Researcher: The target is a histidine kinase from Oscillatoriales, possibly just one domain of it: MALILIVDDALISRTVIRKILKANAHQTVEATNGTEALEMIHLHQPDCILLDLLIPDPNGLEILKILQKQKSTIPVIVITADTQETARQKCLNFGAKAILYKPPKPEKLTTLIDQNILEKKETIL

The starting binder is a nanobody, numbered sequentially along its chain: QVQLVESGGGLVQAGGSLRLSCAASGSISGIGSAGWYRQAPGKQRELVAAILSSGRILYADSVKGRFTLSRDNAKNTVYLQMNSLKPEDTAVYYCNVYNSDSYWGQGTQVTVSS

Structure prediction before any mutation:
């Protein structure tokens, strides 16, 4: 069980992801733009962030840069419709743990979340 | 720098009310998000209520309907109206302001006696 922040401006996308996570006993909080995402990260200190790249400013890539500069240890999984290779490479360079393309398959999403939360705990040891 | 001045705590009987204030002073480029956390003895600090820069307000489930958060942007002040107080609300209440950096008050004690 973990607290997951969903960052996506599309209601349908957030609803799909929320249902997948709650069916897997995760708690969720949501943000619809980059400013709100940063505030929600501060308020809740989530265990994992699911981040859409195409959101109102600061966009998903800018959020990744900000978190990297802040030396955040919260794992970020990008969930996006943007299939461009340059976007993928930038996400990985800015510290994203994984990239899933919309619509995310439930089993793949939950496996990535659980793996990255577990890896964070083992690194602290 | 930014200083936070908290006030309004104290001792109150169950069913009573208190109003907490948190005034921010110093150089800030407007308040981003602001809110109240609380910590009871032996427990972890928990979010009570927050207002985002958008005006969206969040409440912990345990306080919904009893507490009301508000903000006066002209005074850089955040208020927490606490009604129908319960002994379980007893804690040190901390103000937090976030705008790129996070600022914390020193905390104010709220004690609710039965």
């Amino acid at each position: 069980m973990a607290l997951i922040l969903i960052v996506d401006d599309a209601l349908i996308s957030r609803t799909v992801i929320r249902k997948i996570l709650k069916a897997n006993a995760h708690q969720t909080v949501e943000a619809t733009n980059g400013t709100e995402a940063l505030e929600m990260i501060h308020l809740h200190q989530p265990d994992c962030i699911l981040l859409d790249l195409l959101i109102p400013d600061p966009n998903g890539l800018e959020i990744l840069k900000i978190l990297q500069k802040q030396k955040s240890t919260i794992p970020v999984i990008v969930i996006t419709a943007d299939t461009q290779e340059t976007a993928r490479q930038k996400c990985l360079n800015f510290g994203a743990k994984a990239i899933l393309y919309k619509p995310p398959k439930p089993e793949k999403l939950t496996t990535l979340i659980d793996q990255n939360i577990l890896e964070k705990k083992e690194t602290i040891l | 720098q930014v200083q936070l001045v908290e006030s309004g705590g104290g001792l109150v009987q169950a069913g009573g009310s208190l109003r907490l204030s948190c005034a921010a002073s110093g150089s800030i480029s407007g308040i981003g998000s602001a809110g109240w956390y609380r910590q009871a003895p032996g427990k972890q600090r928990e979010l009570v209520a927050a207002i985002l820069s958008s005006g969206r307000i969040l409440y912990a489930d345990s306080v919904k309907g009893r507490f009301t958060l508000s903000r006066d942007n002209a005074k850089n002040t955040v208020y927490l109206q606490m009604n129908s107080l319960k002994p379980e609300d007893t804690a040190v209440y901390y103000c937090n302001v976030y705008n790129s950096d996070s600022y914390w008050g020193q905390g104010t004690q709220v004690t609710v006696s039965s």

Modeller: Every structure here, and every gain, loss or tie, is computed rather than measured.

Researcher: Is Tyr98Gly, in the binder's CDR3, beneficial, detrimental or neutral?

Modeller: Detrimental, by prediction. Tyr98 lies against the target's Glu39 and His42, whereas glycine only grazes His42. The binder's Ser33 and Tyr37 pick up contact with target Leu43, but that apparently cannot replace the ring. The starting design remains the running best.

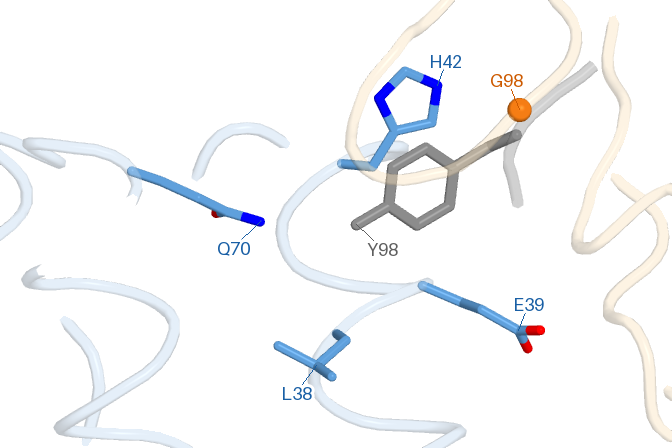
Tyr98Gly near target Leu38, Glu39 and His42, with the old side chain gray, the new one orange and target residues blue. In every panel, a dashed line is a polar contact in that particular model; the description keeps to bonds found in a majority of the models.

Researcher: Do Ala50Tyr and Leu58Phe, both in CDR2, reduce affinity for the target?

Modeller: No, predicted affinity rises. Tyr50 keeps alanine's contact with target Leu43, while Phe58 extends leucine's contact with target Met40 to Leu43 and His44. The binder's Tyr98 also reaches target Leu38. Larger rings plausibly cover this largely nonpolar helical patch better, though the credit belongs to the pair. Both enter the running best.

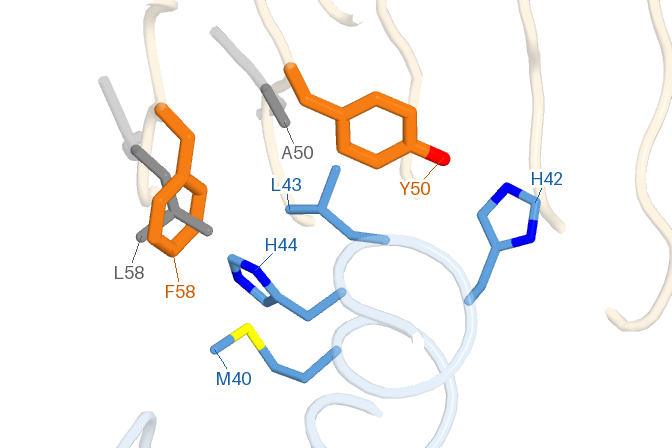
Ala50Tyr and Leu58Phe beside target Met40, His42, Leu43 and His44.

Researcher: Is combining Ser33Trp in CDR1 with Asn96Leu and Tyr98Asn in CDR3 an upgrade?

Modeller: Yes, a predicted upgrade. Ser33 rests on target Glu39, but tryptophan spans Glu39, His42 and Leu43. Leu96 trades a hydrogen bond to His42 for glancing contact, and Asn98 has no lasting partner. The binder's Tyr37 hydrogen-bonds to the Leu43 backbone, while its Phe58 leaves Met40 and Leu43. Tryptophan may take over the job of Tyr98, but the mutations come together, and all are carried forward.

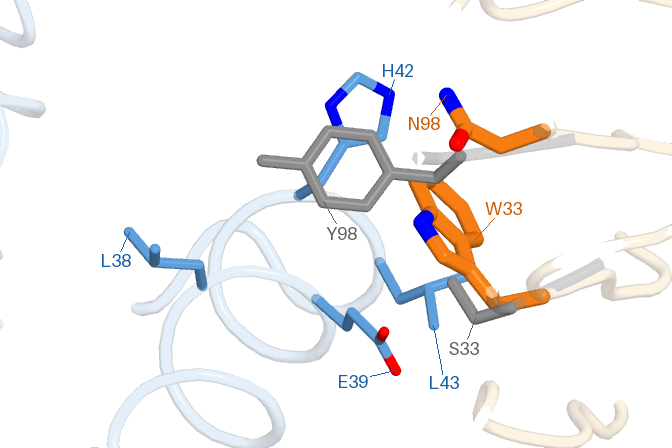
Ser33Trp and Tyr98Asn with target Leu38, Glu39, His42 and Leu43.

Researcher: How would you label Ser53Thr, Ser54Arg and Arg56Asp together in CDR2?

Modeller: Strongly detrimental in the prediction, with no reliable placement of the binder. In the running best, Ser53 hydrogen-bonds to target Glu39 and Ser54 brushes Glu36. Arg56 forms a salt bridge with Glu36, hydrogen-bonds to the Glu30 backbone and lies on Met40. Aspartate would bring negative charge to this acidic patch, a likely but unisolated cause.

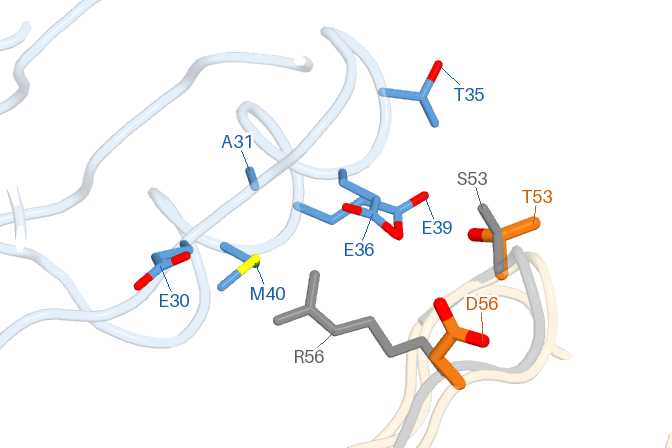
Arg56Asp and Ser53Thr laid onto the earlier pose, near target Glu30, Glu36, Glu39 and Met40.

Researcher: Do Tyr50Arg and Leu52Met, in the same loop, lower affinity?

Modeller: Yes, modelled affinity falls, and the binder sits differently. In the running best, Tyr50 covers target Leu43 and His44 and hydrogen-bonds to His44, while Leu52 rests on Glu36 and Met40. Arg50 instead forms a salt bridge with target Asp47 and bonds to the backbone of His44 and Gln45. Met52 moves to the target's N-terminal residues and Gln27. These new contacts apparently do not repay the old ones.

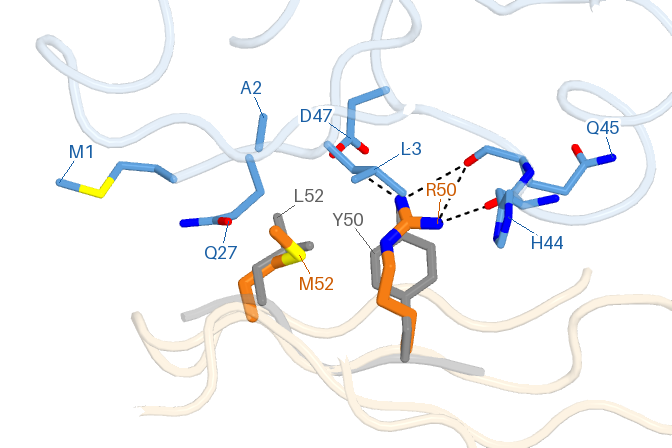
Tyr50Arg and Leu52Met, with the old binder laid onto the new pose, near target Leu3, Gln27, His44 and Asp47.

Researcher: Is going back to alanine with Tyr50Ala an upgrade?

Modeller: No, a large predicted downgrade, and the binding position becomes uncertain. A methyl group can neither span target Leu43 and His44 nor hydrogen-bond to His44. The starting design has alanine here, so the running best seems to have grown dependent on tyrosine.

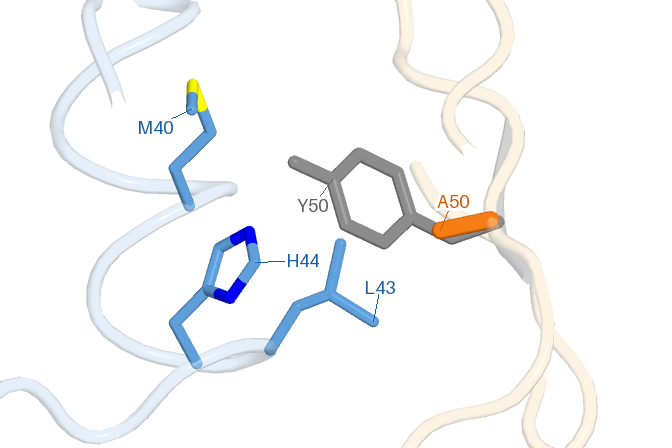
Tyr50Ala laid onto the earlier pose, beside target Met40, Leu43 and His44.

Researcher: Which label fits Leu52Phe?

Modeller: Detrimental, by a wide computed margin, with no trustworthy pose. Leu52 fits against target Glu36 and Met40. Phenylalanine is also hydrophobic, so I suspect its larger, flat ring is the wrong shape for that space.

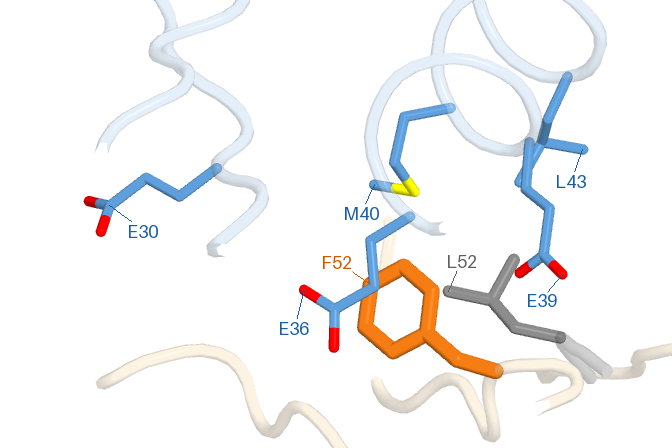
Leu52Phe among target Glu36, Glu39, Met40 and Leu43.

Researcher: Does Asp101Gly, in CDR3, weaken binding?

Modeller: No, binding is predicted to strengthen, and the mutation joins the running best. Neither residue holds a contact with the target, so contacts do not explain it. Removing negative charge near an acidic surface or freeing the loop might help, but both are guesses.

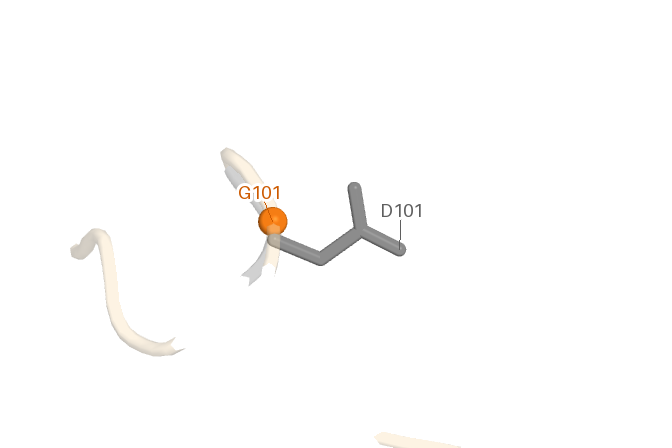
Asp101Gly, with no target residue close enough to be drawn.

Researcher: Is Ser54Tyr in CDR2 with Ser102Glu in CDR3 an upgrade?

Modeller: No, the models show a steep downgrade. Ser54 only skims target Glu36, and Ser102 has no consistent partner at this stage. Tyr54 now leans on target Thr35, and Glu102 touches and hydrogen-bonds to His42. The contacts look richer, so they leave the loss unexplained.

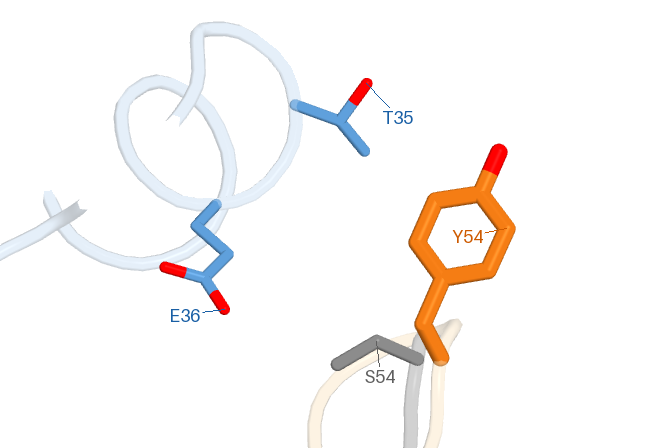
Ser54Tyr next to target Thr35 and Glu36.

Researcher: Are Tyr50Phe, Arg56Ser and Phe58Trp together beneficial, detrimental or neutral?

Modeller: Very detrimental, as computed, and no dependable pose emerges. Phe50 lacks the hydroxyl for bonding to target His44, Ser56 cannot form the salt bridge with Glu36, and Trp58 adds bulk where phenylalanine meets His44. This design alone cannot divide the blame.

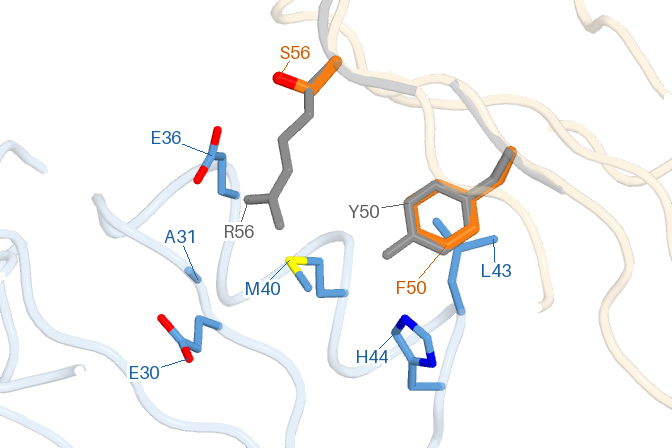
Tyr50Phe and Arg56Ser laid onto the earlier pose, near target Glu30, Glu36, Leu43 and His44.

Researcher: Does Tyr50Phe by itself reduce affinity?

Modeller: Yes, predicted affinity drops sharply, again without a credible pose. The ring could still cover target Leu43, and only the hydroxyl is missing. That suggests the hydrogen bond to target His44 matters, and that aromatic bulk is not enough.

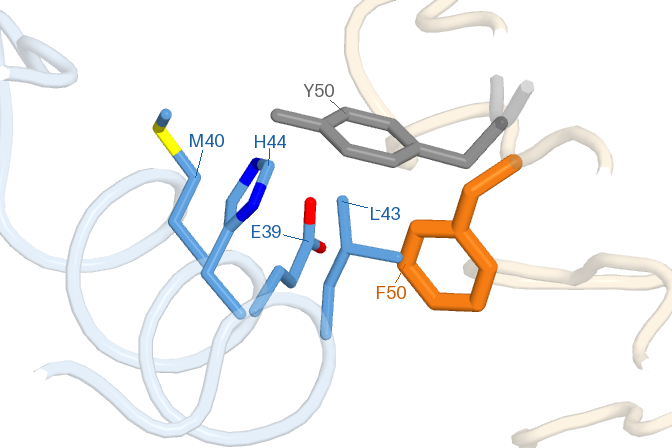
Tyr50Phe beside target Met40, Leu43 and His44.

Researcher: Is Tyr50Arg paired with Ser102Ala an upgrade?

Modeller: No, a major downgrade in the prediction. The binder shifts again, with Arg50 giving up tyrosine's contact with target Leu43 to lie on Leu3 and pair with Asp47. Binder position 102 has no stable contact before or after. Both shifted designs share Arg50, so it probably drives the move.

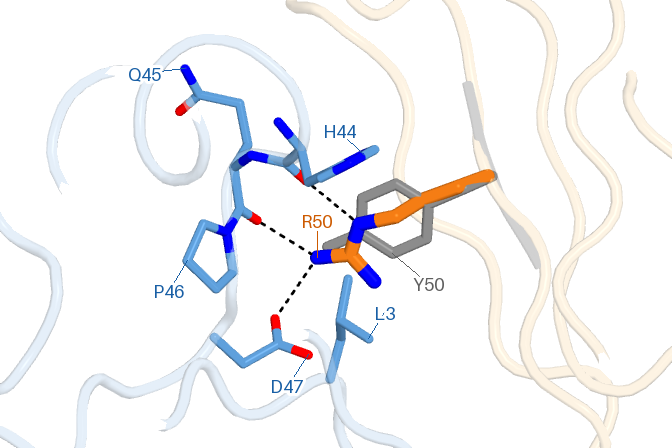
Tyr50Arg, with the old binder laid onto the new pose, near target Leu3, His44, Gln45 and Asp47.

Researcher: What label goes to Leu52Phe with Ser53Glu?

Modeller: Heavily detrimental, by prediction, with the binder's placement unresolved. Glu53 would put a carboxylate where serine hydrogen-bonds to target Glu39, which should repel it. But replacing Leu52 with phenylalanine, against target Glu36 and Met40, already costs a great deal alone, so glutamate's share is unknown.

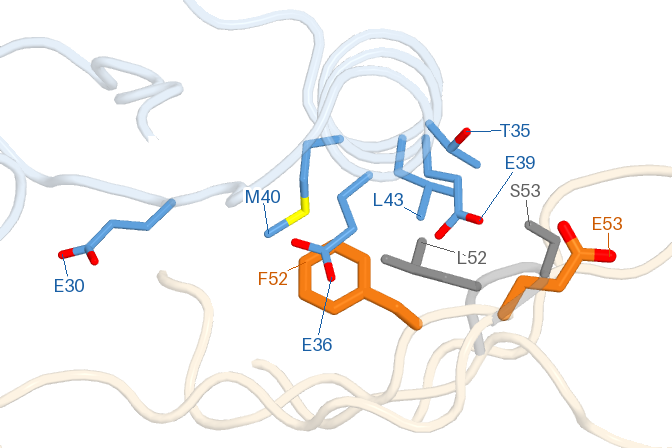
Leu52Phe and Ser53Glu near target Glu36, Glu39 and Met40.

Researcher: Does Trp33Lys cost affinity?

Modeller: Yes, a great deal of modelled affinity, and no convincing pose remains. Lysine might pair with target Glu39, but tryptophan covers His42 and Leu43 as well. A broad ring seems to suit this helix face better than a thin, charged chain.

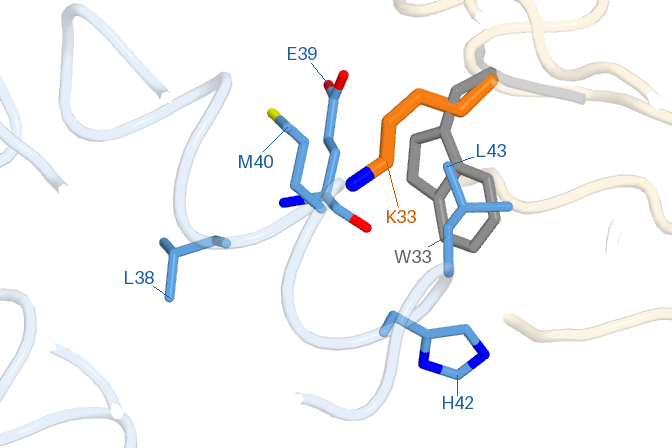
Trp33Lys laid onto the earlier pose, near target Glu39, His42 and Leu43.

Researcher: Is restoring asparagine with Leu96Asn an upgrade?

Modeller: No, a large computed downgrade, with no settled pose. Leu96 only grazes target Leu43, and asparagine hydrogen-bonds to target His42 in the starting design, so contacts explain little. With Trp33 now in the binder, this spot may need a larger, less polar side chain.

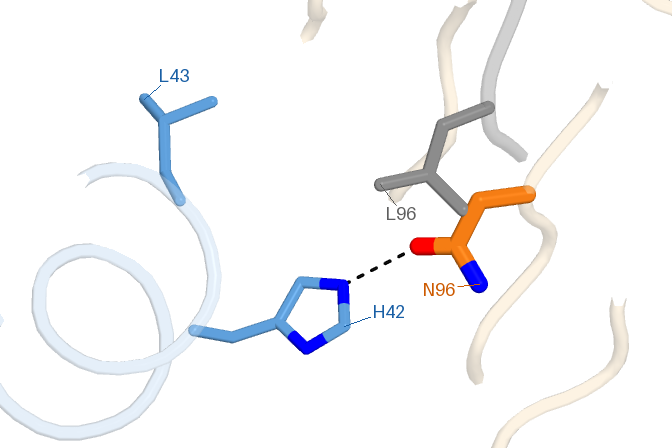
Leu96Asn beside target His42 and Leu43.

Researcher: Is Phe58Asp beneficial, detrimental or neutral?

Modeller: Beneficial, according to the prediction, and it goes into the running best. Phe58 lies against target His44, whereas aspartate makes no lasting contact. The binder's framework Leu47 regains contact with target Leu43. The ring is evidently dispensable by now, and removing it may let its neighbours settle closer.

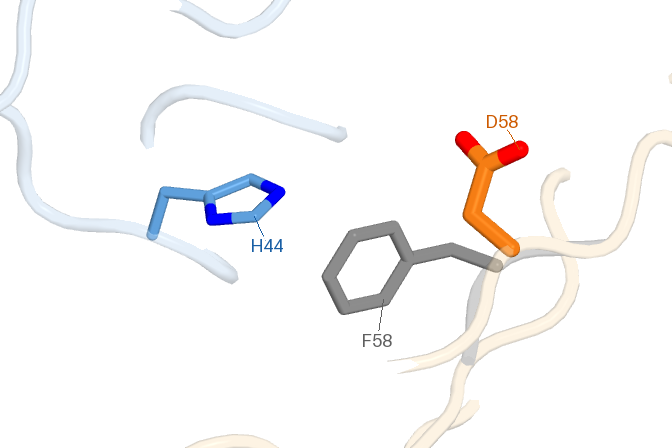
Phe58Asp near target His44.

Researcher: Do Ser53Thr and Leu96Phe reduce affinity?

Modeller: Yes, affinity is expected to decrease. Thr53 preserves serine's hydrogen bonds to target Glu39, and Phe96 sits more fully on target Leu43 than leucine does. However, the binder's Ser102 loses a hydrogen bond to target His42 that it makes in the running best. That may contribute, though neither mutation is isolated.

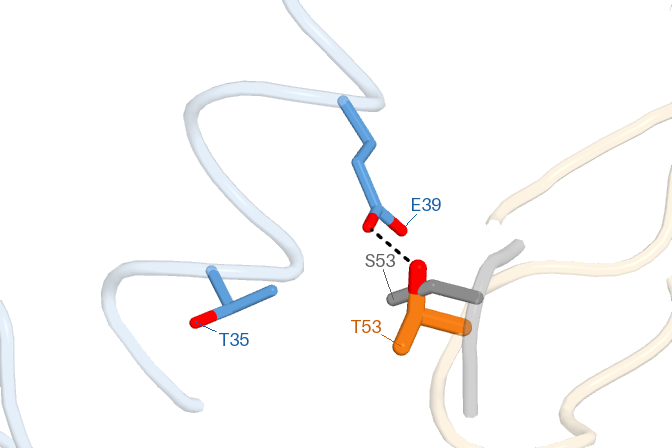
Ser53Thr beside target Thr35 and Glu39.

Researcher: Is Leu96Tyr an upgrade?

Modeller: No, more of a predicted sidegrade, so leucine stays. Tyrosine turns light contact with target His42 and Leu43 into real packing and hydrogen-bonds to His42. The binder's Ser102 loses its own bond to that histidine, so the gain and loss may cancel.

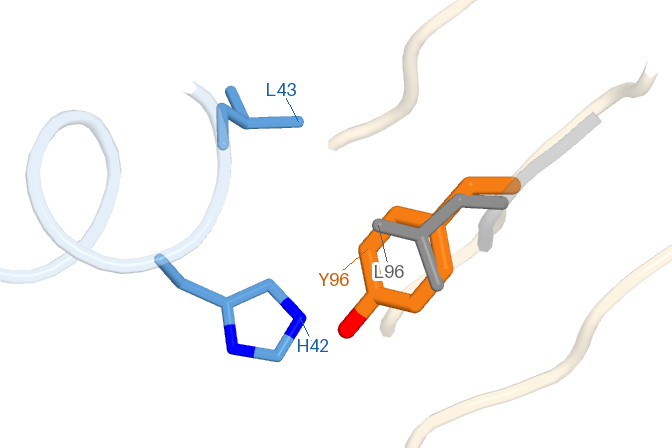
Leu96Tyr with target His42 and Leu43.

Researcher: How would you label Ala34Ser in CDR1, combined with Tyr50Met and Arg56Glu?

Modeller: Severely detrimental in the models, which give no reliable pose. Ala34 only brushes target Leu43. Met50 lacks tyrosine's ring and its hydroxyl for target His44, and Glu56 would face target Glu36 with like charge. Either could hurt, and serine's effect cannot be separated out.

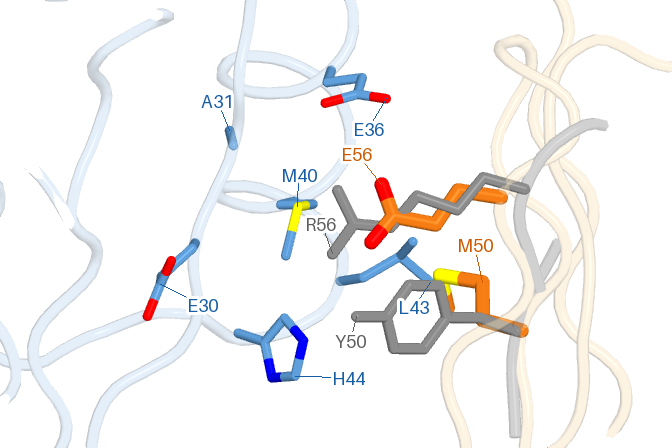
Tyr50Met and Arg56Glu laid onto the earlier pose, near target Glu30, Glu36, Leu43 and His44.

Researcher: Which design is best overall?

Modeller: The one carrying Ser33Trp, Ala50Tyr, Asn96Leu, Tyr98Asn, Asp101Gly and aspartate in place of the original Leu58. It is predicted to bind far better than the start, with a confidently modelled interface.

Its sequence is: QVQLVESGGGLVQAGGSLRLSCAASGSISGIGWAGWYRQAPGKQRELVAYILSSGRIDYADSVKGRFTLSRDNAKNTVYLQMNSLKPEDTAVYYCLVNNSGSYWGQGTQVTVSS

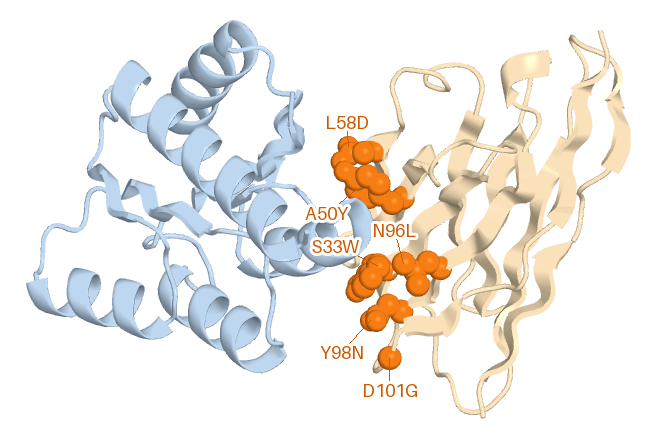
The whole final complex, with the target pale blue, the binder pale orange and side chains that differ from the start as orange spheres.

Researcher: What does this target want from a binder?

Modeller: The predictions favor covering the target helix from Glu36 to His44, with nonpolar contact around Met40 and Leu43 and polar partners for the glutamates and histidines. On the binder, that means a broad tryptophan at 33 and a tyrosine, hydroxyl included, at 50, supported by framework Tyr37 and Leu47. They favor leucine at 52 and serine at 53 to bond with target Glu39. Arginine at 56 pairs with target Glu36, though it is never changed alone. Binder position 96 takes leucine or tyrosine, Ser102 bonds to target His42, and positions 58 and 101 do better with aspartate and glycine, which make no lasting contact.

The predictions argue against lysine at 33, phenylalanine at 52, a return to asparagine at 96 and every replacement tried for Tyr50. Acids at 53 or 56 also look unfavorable, though that evidence comes only from combined mutations.